Designing a nanobody against an XRE family transcriptional regulator

An arginine on one of the target's helices stood out at this site, with a hydrophobic patch and a pair of glutamates nearby. The target was a DNA-binding XRE family transcriptional regulator from Bacillales, possibly a single domain of it, and the binder was a nanobody. All structures and binding effects described here were computed, not measured.

Target sequence: MGLTLKQARQLAGLTQKEVAEVLGVHTHTYMKWERNPEEMSVGTAKQFSRIVKVEVNEIFFEDQSNLIRQNGGEQYVG

Starting nanobody: QVKLEESGGGLVQAGGSLRLSCAASGSISRIFLMGWFRQAPGKEREFVADILLIRDRTYYADSVKGRFTIYRDNYKNTVYLQMNSLKPEDTAVYYCNALVAGSVEDYWGQGTQVTVSS

This is the structural model for those sequences.
Amino acid sequence: MGLTLKQARQLAGLTQKEVAEVLGVHTHTYMKWERNPEEMSVGTAKQFSRIVKVEVNEIFFEDQSNLIRQNGGEQYVG
Amino acid sequence: QVKLEESGGGLVQAGGSLRLSCAASGSISRIFLMGWFRQAPGKEREFVADILLIRDRTYYADSVKGRFTIYRDNYKNTVYLQMNSLKPEDTAVYYCNALVAGSVEDYWGQGTQVTVSS
Repeated sequence: MGLTLKQARQLAGLTQKEVAEVLGVHTHTYMKWERNPEEMSVGTAKQFSRIVKVEVNEIFFEDQSNLIRQNGGEQYVG
Repeated sequence: QVKLEESGGGLVQAGGSLRLSCAASGSISRIFLMGWFRQAPGKEREFVADILLIRDRTYYADSVKGRFTIYRDNYKNTVYLQMNSLKPEDTAVYYCNALVAGSVEDYWGQGTQVTVSS
């Protein structure tokens, strides 16, 4: 159970540019975080969680290059 | 920077309705999310509803879905929470909340009491 940053953003219907604008960073910085989510600060992760409506503990913040996580196709109860 | 002022709380019988208002002032152009949380005595503060201003997307806690409606008035920088079919378990202090682009801190109102009697 867990969503990547990209999955959570796409489910919320937001572009990378929109998320970057909301988080106060350049688009390329946010794009880098989608590949290396562990580089995202705790404060930024909390704001991201609020934007996409997925609890911080349900977002996968580890390097995605070596892992595949099943998407949580069911609604999570908060 | 941003100031949030809630209003509209009060005492109402079960099955009744209230409308809460939250007026934002100050440096409001960078607000991207506004919403409501509530806290009952002895419980943790919990999410109620919010609206993502980029897309006017609304989200609701399951416990209020179908009964509460959040909407905004762009001309007054005000967000409203229409609360219908109120239940005693909706009794809480309701807090307005706003997120500002580039800030890691939330902004909070001082809260408005909603009491639902059976």

Residues are numbered sequentially along each chain, without an antibody numbering scheme. At the start, that arginine, the target's Arg50, was met by the binder's Leu33, Asn97, Leu99 and Asp106. The binder's CDR1 touched target Val22 and Ile51, while CDR2 reached target Leu14, Glu18 and Lys53. Each candidate was built on the best design so far, the reference, and its mutations were kept only if it replaced that reference.

1. With valine in place of Leu99 and arginine in place of Ser103, both in CDR3, the candidate underperformed the reference in predicted binding. Leu99 had rested against target Arg50, and the backbone of Ser103 had hydrogen-bonded to target Gln47. No reliable pose emerged. Valine may have been too short, or the added positive charge unwelcome near Arg50.

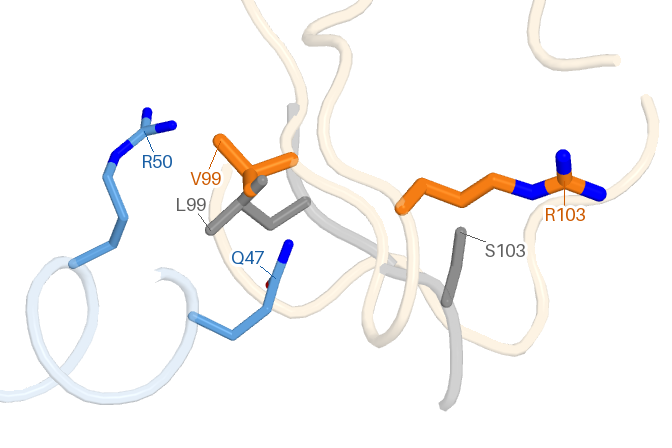
Valine in place of Leu99 and arginine in place of Ser103, with old side chains gray, new ones orange, and target Gln47 and Arg50 blue. Each close-up shows one of several predicted models, with close polar atoms joined by dashes; a bond that most other predictions lack is treated as absent in the text.

2. With phenylalanine in place of Leu52 and serine in place of Arg55, in CDR2, the modelled interaction was weakened. Both original residues had touched target Leu14, and Arg55 had also made a salt bridge to target Glu18 and a hydrogen bond to the Gly13 backbone. The new pose was uncertain, but serine could hardly have supplied that reach or charge.

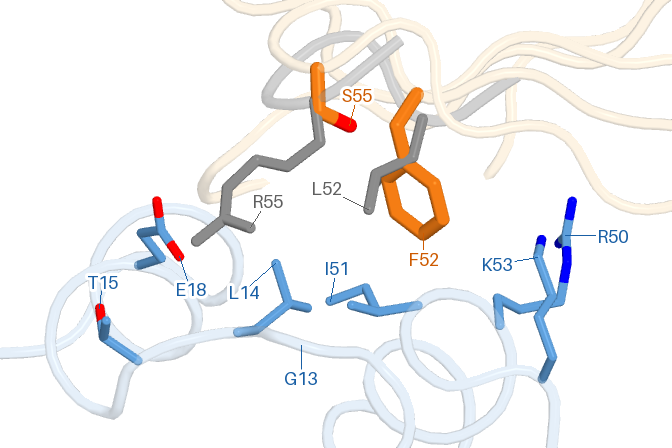
Phenylalanine in place of Leu52 and serine in place of Arg55, laid onto the earlier pose near target Gly13, Leu14 and Glu18.

3. The computed verdict on isoleucine in place of Phe32 and methionine in place of Leu33, in CDR1, was improved binding. Ile32 kept the contact with target Val22 but gave up Ile51, which Met33 took over, leaving Arg50. The binder's Leu99 also gained target Gln47. Smaller or more flexible side chains may have fitted this patch better. This became the reference.

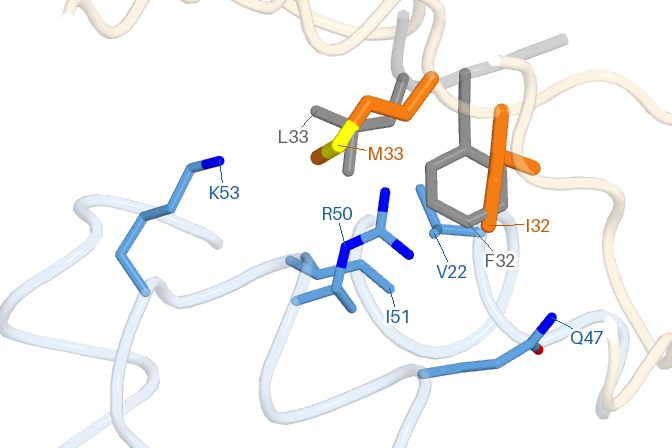
Isoleucine in place of Phe32 and methionine in place of Leu33, near target Val22, Arg50 and Ile51.

4. The candidate with tyrosine in place of Ile32 and methionine in place of Arg55 was predicted to bind less tightly than the reference. It could not be placed with confidence. Methionine offered length but no charge for target Glu18, and tyrosine returned a ring to the position facing target Val22; either could have contributed.

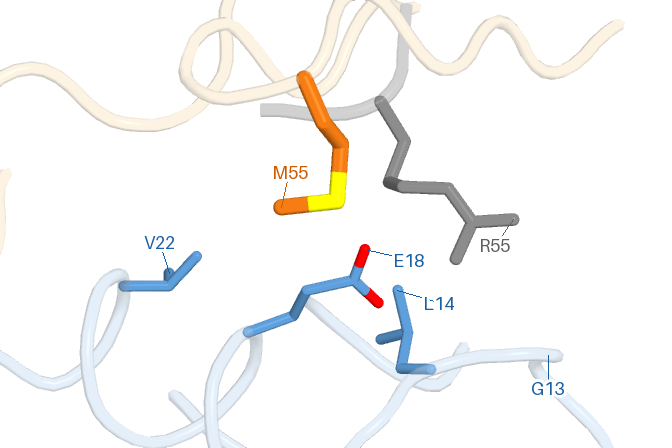
Methionine in place of Arg55, near target Gly13, Leu14 and Glu18.

5. Serine in place of Arg55 with arginine in place of Asn97 fell far below the reference in predicted binding. The pose was unresolved. Besides giving up the charge that paired with target Glu18, this candidate turned a hydrogen-bond partner of target Arg50 into a like charge, which probably repelled it.

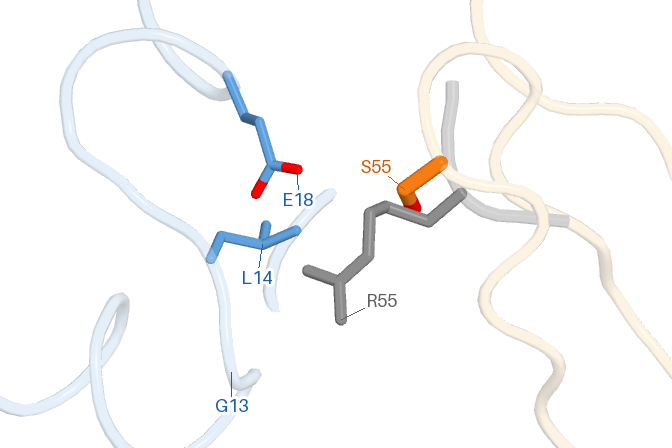
Serine in place of Arg55, near target Gly13, Leu14 and Glu18.

6. With tyrosine in place of Arg30 and tryptophan in place of Tyr59, the computed interaction was weakened. Arg30, in CDR1, had only grazed target Gly24, while Tyr59, in CDR2, had lain against target Lys53. The larger ring may have fitted poorly there, though without a trustworthy pose the cause stayed open.

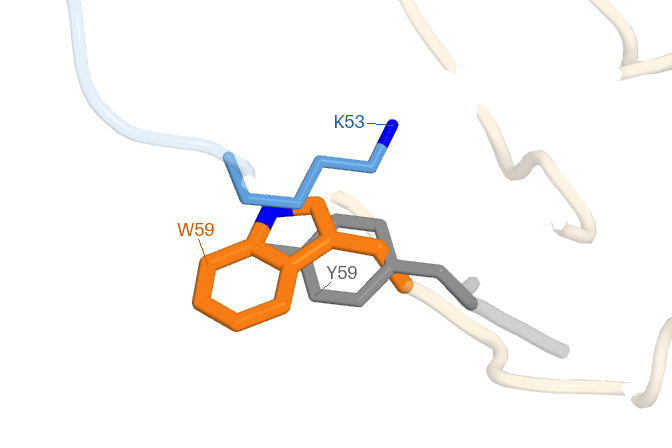
Tryptophan in place of Tyr59, beside target Lys53.

7. For valine in place of Leu52 with tryptophan in place of Tyr59, the prediction was greatly reduced binding. Again no dependable pose was found. Leu52 had bridged target Leu14 and Ile51, and shortening it plausibly left a hydrophobic gap, adding to any crowding by tryptophan at target Lys53.

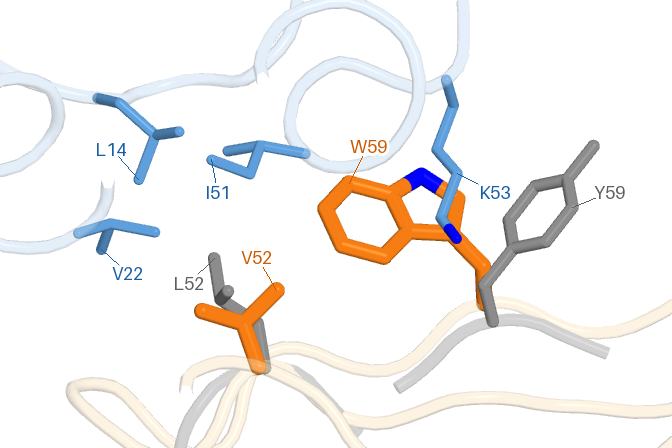
Valine in place of Leu52 and tryptophan in place of Tyr59, near target Leu14, Ile51 and Lys53.

8. The candidate with leucine in place of Met33 and lysine in place of Arg55 was expected to bind about as tightly as the reference. Leu33 touched target Arg50 instead of Ile51. Lys55 lost the hydrogen bond to target Gly13 but touched Leu14 and kept the Glu18 salt bridge, suggesting that a long, positive side chain was what counted. The reference stood.

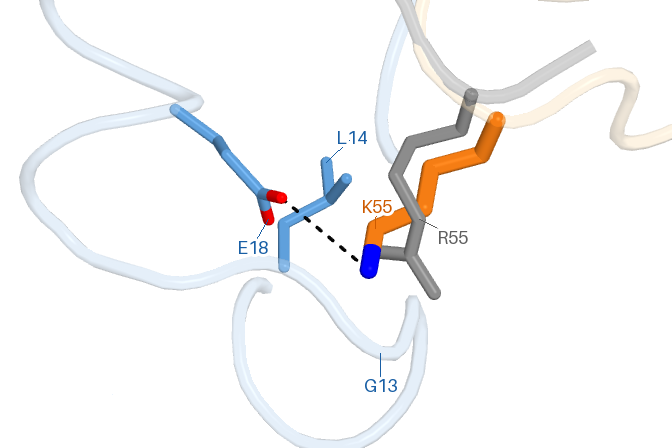
Lysine in place of Arg55, near target Gly13, Leu14 and Glu18.

9. Valine in place of Leu52 with glycine in place of Ser103 badly underperformed the reference in the modelling. The pose was uncertain. Valine again cut the reach toward target Leu14 and Ile51. Glycine could in principle have kept the backbone hydrogen bond to target Gln47, but may have loosened CDR3.

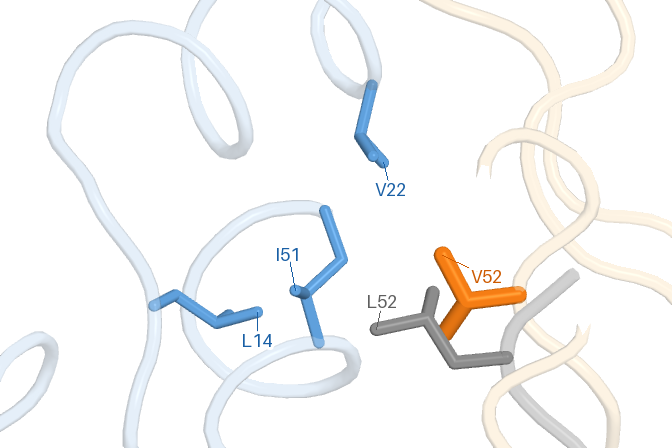
Valine in place of Leu52, near target Leu14, Val22 and Ile51.

10. With leucine in place of Met33 and isoleucine in place of Leu99, the predicted interaction was weakened. Met33 had covered target Ile51, and Leu99 target Gln47 and Arg50. No convincing pose was obtained, and the contacts did not explain why such conservative mutations were costly together.

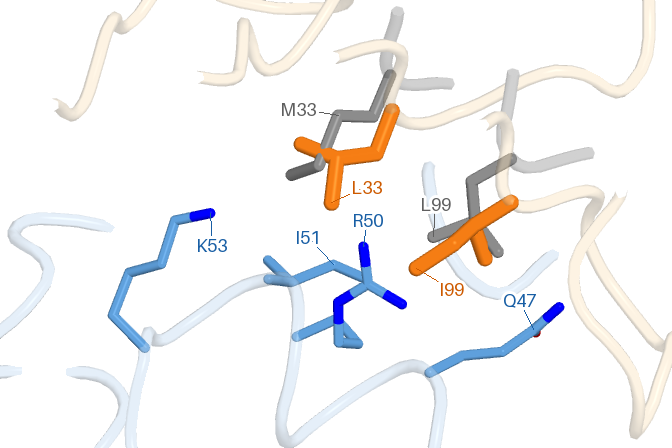
Leucine in place of Met33 and isoleucine in place of Leu99, near target Gln47, Arg50 and Ile51.

11. The modelled verdict on lysine in place of Ile32 and glutamine in place of Arg57 was greatly improved binding. Lys32 still lay against target Val22 and added a salt bridge to Glu21, apparently using both its hydrocarbon stem and its charged tip. Position 57, in CDR2, was marginal before and after, though losing its charge may have helped on this partly basic surface. The binder's Phe37 and Asp50 now engaged target Arg50, and its Leu52 traded target Ile51 for Val22. This became the reference.

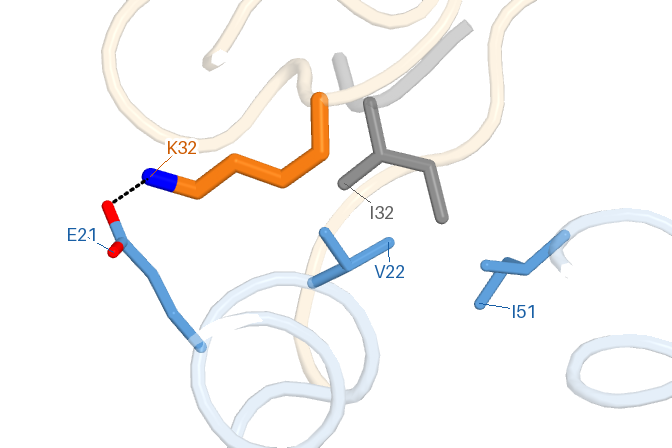
Lysine in place of Ile32, near target Glu21, Val22 and Ile51.

12. The candidate with valine in place of Tyr59 and tyrosine in place of Asn97 was predicted to bind about as tightly as the reference, which stayed. Val59 still touched target Lys53, but Tyr97 found no stable partner. Target Arg50 also lost the binder's Phe37 and Asp50, and target Leu14 lost Leu52. New contacts from the binder's Phe47, Val104 and Glu105, to target Lys53, Gly43 and Gln47 respectively, seemingly compensated.

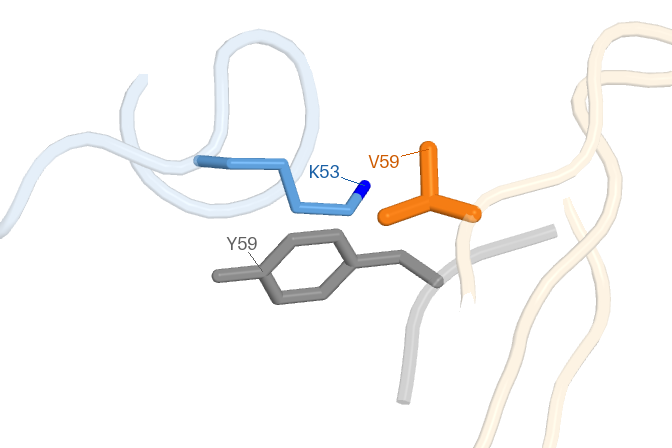
Valine in place of Tyr59, beside target Lys53.

13. Phenylalanine in place of Lys32 with arginine in place of Gln57 trailed far behind the reference in computed binding. These restored starting residues made contacts of their own: Phe32 with target Val22, Gln47 and Ile51, and Arg57 with the target's Ala12 backbone. But the salt bridge to target Glu21 disappeared, as did the hold of the binder's Phe37 and Asp50 on target Arg50. Extra packing apparently could not replace the charge pairs.

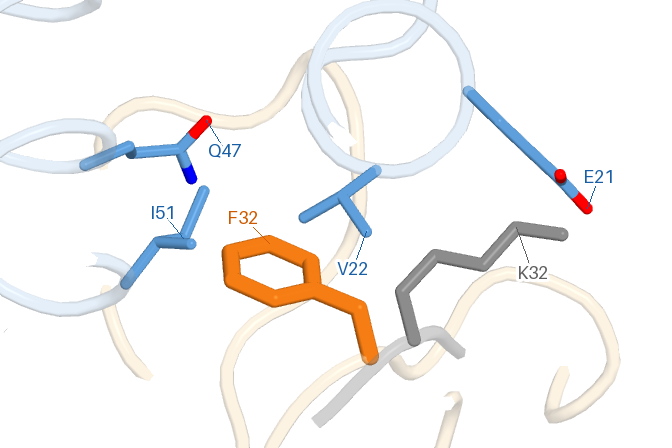
Phenylalanine in place of Lys32, near target Glu21, Val22, Gln47 and Ile51.

14. With tyrosine in place of Leu99 and phenylalanine in place of Ala101, the predicted interaction was greatly weakened. Leu99 had rested on target Gln47, while Ala101 had skimmed the target from Glu21 to Gly24. No reliable pose remained, perhaps because CDR3 had no room there for the rings.

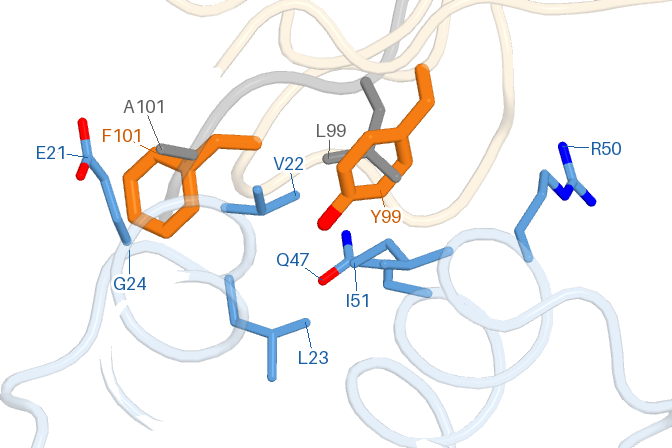
Tyrosine in place of Leu99 and phenylalanine in place of Ala101, near target Glu21 to Gly24 and Gln47.

15. For isoleucine in place of Leu99 with glutamate in place of Val104, the computed verdict was improved binding. Ile99 reached target Arg50 as well as Gln47. Val104 had only brushed Gln47, whereas Glu104 hydrogen-bonded to target Ser41, and the binder's Asp106 gained a hydrogen bond to Gln47. Isoleucine had accompanied a loss in candidate 10, so any benefit probably depended on its surroundings. This became the reference.

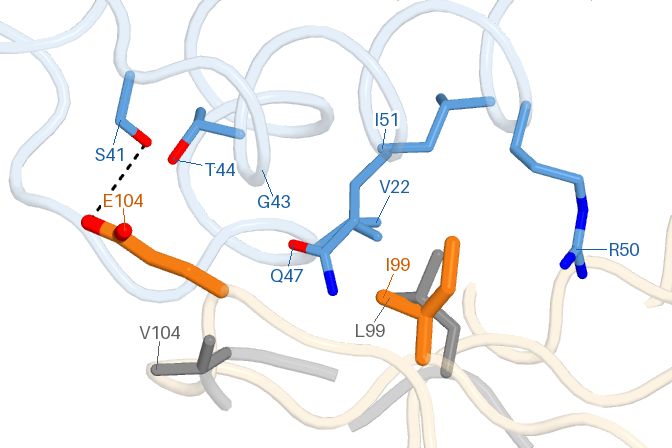
Isoleucine in place of Leu99 and glutamate in place of Val104, near target Ser41, Gln47 and Arg50.

16. The candidate with glycine in place of Asp50 and threonine in place of Tyr59 was predicted to bind far less tightly than the reference. Its pose was uncertain. The binder's Asp50 had formed salt bridges to target Arg50 and Lys53. Since a small residue had been tolerated at position 59 in candidate 12, losing the carboxylate was the likelier cause.

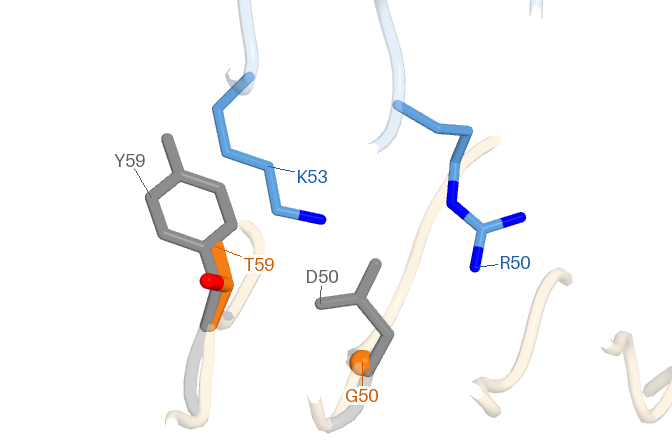
Glycine in place of Asp50 and threonine in place of Tyr59, laid onto the earlier pose beside target Arg50 and Lys53.

17. Glutamate in place of Tyr59 with leucine in place of Ile99 fell well short of the reference in modelled binding. Glu59 touched target Lys53 without forming a salt bridge. Leu99 kept target Gln47 but exchanged Arg50 for Ile51, and the binder's Arg55 lost its packing against target Glu18. These modest shifts did not fully explain so large a drop.

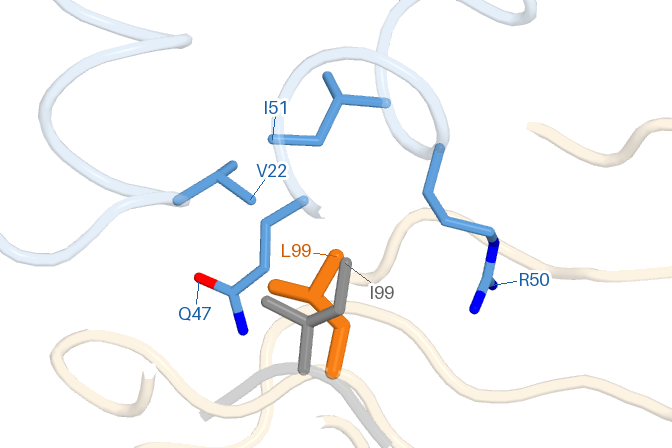
Leucine in place of Ile99, near target Gln47, Arg50 and Ile51.

Candidate 15 was the best overall, with a confidently modelled interface and far better predicted binding than the start. It carried forward Lys32, Met33, Gln57, Ile99 and Glu104.

Final nanobody: QVKLEESGGGLVQAGGSLRLSCAASGSISRIKMMGWFRQAPGKEREFVADILLIRDQTYYADSVKGRFTIYRDNYKNTVYLQMNSLKPEDTAVYYCNAIVAGSEEDYWGQGTQVTVSS

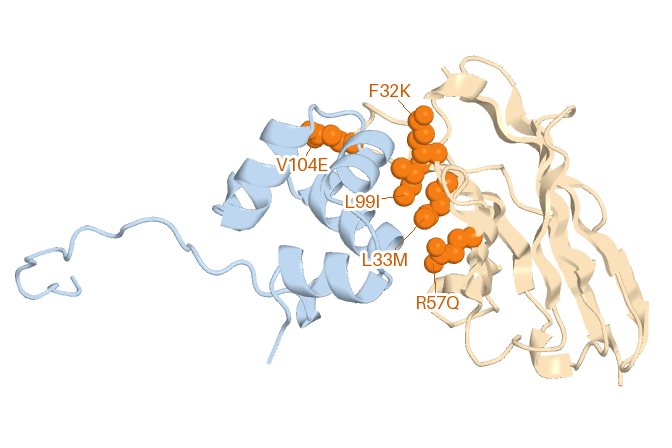
The final complex, with the target pale blue, the binder pale orange and side chains that differ from the start as orange spheres.

The predictions favored matching charges around a compact hydrophobic patch, although mutations always came in pairs, leaving individual contributions inferred. On the acidic side, they favored binder Lys32 for target Glu21 and Val22, and arginine or lysine at binder position 55 for target Glu18. On the basic side, they favored binder Asp50 for target Arg50 and Lys53, with Asp106 also pairing with Arg50. Between these, medium-sized aliphatic residues suited the surface: binder Met33 on target Arg50 and Ile51, Leu52 on Leu14, Ile54 on Glu18 and Val22, and Ile99 on Gln47 and Arg50. Binder Glu104 added a hydrogen bond to target Ser41, while Tyr59 and Asn97 appeared replaceable together.

The predictions disfavored candidates that removed the binder's charge at positions 32, 50 or 55, resized Leu52, replaced Ser103, or put arginine at position 97. They also went against those with rings at positions 32, 99 or 101, or with tryptophan or glutamate at position 59.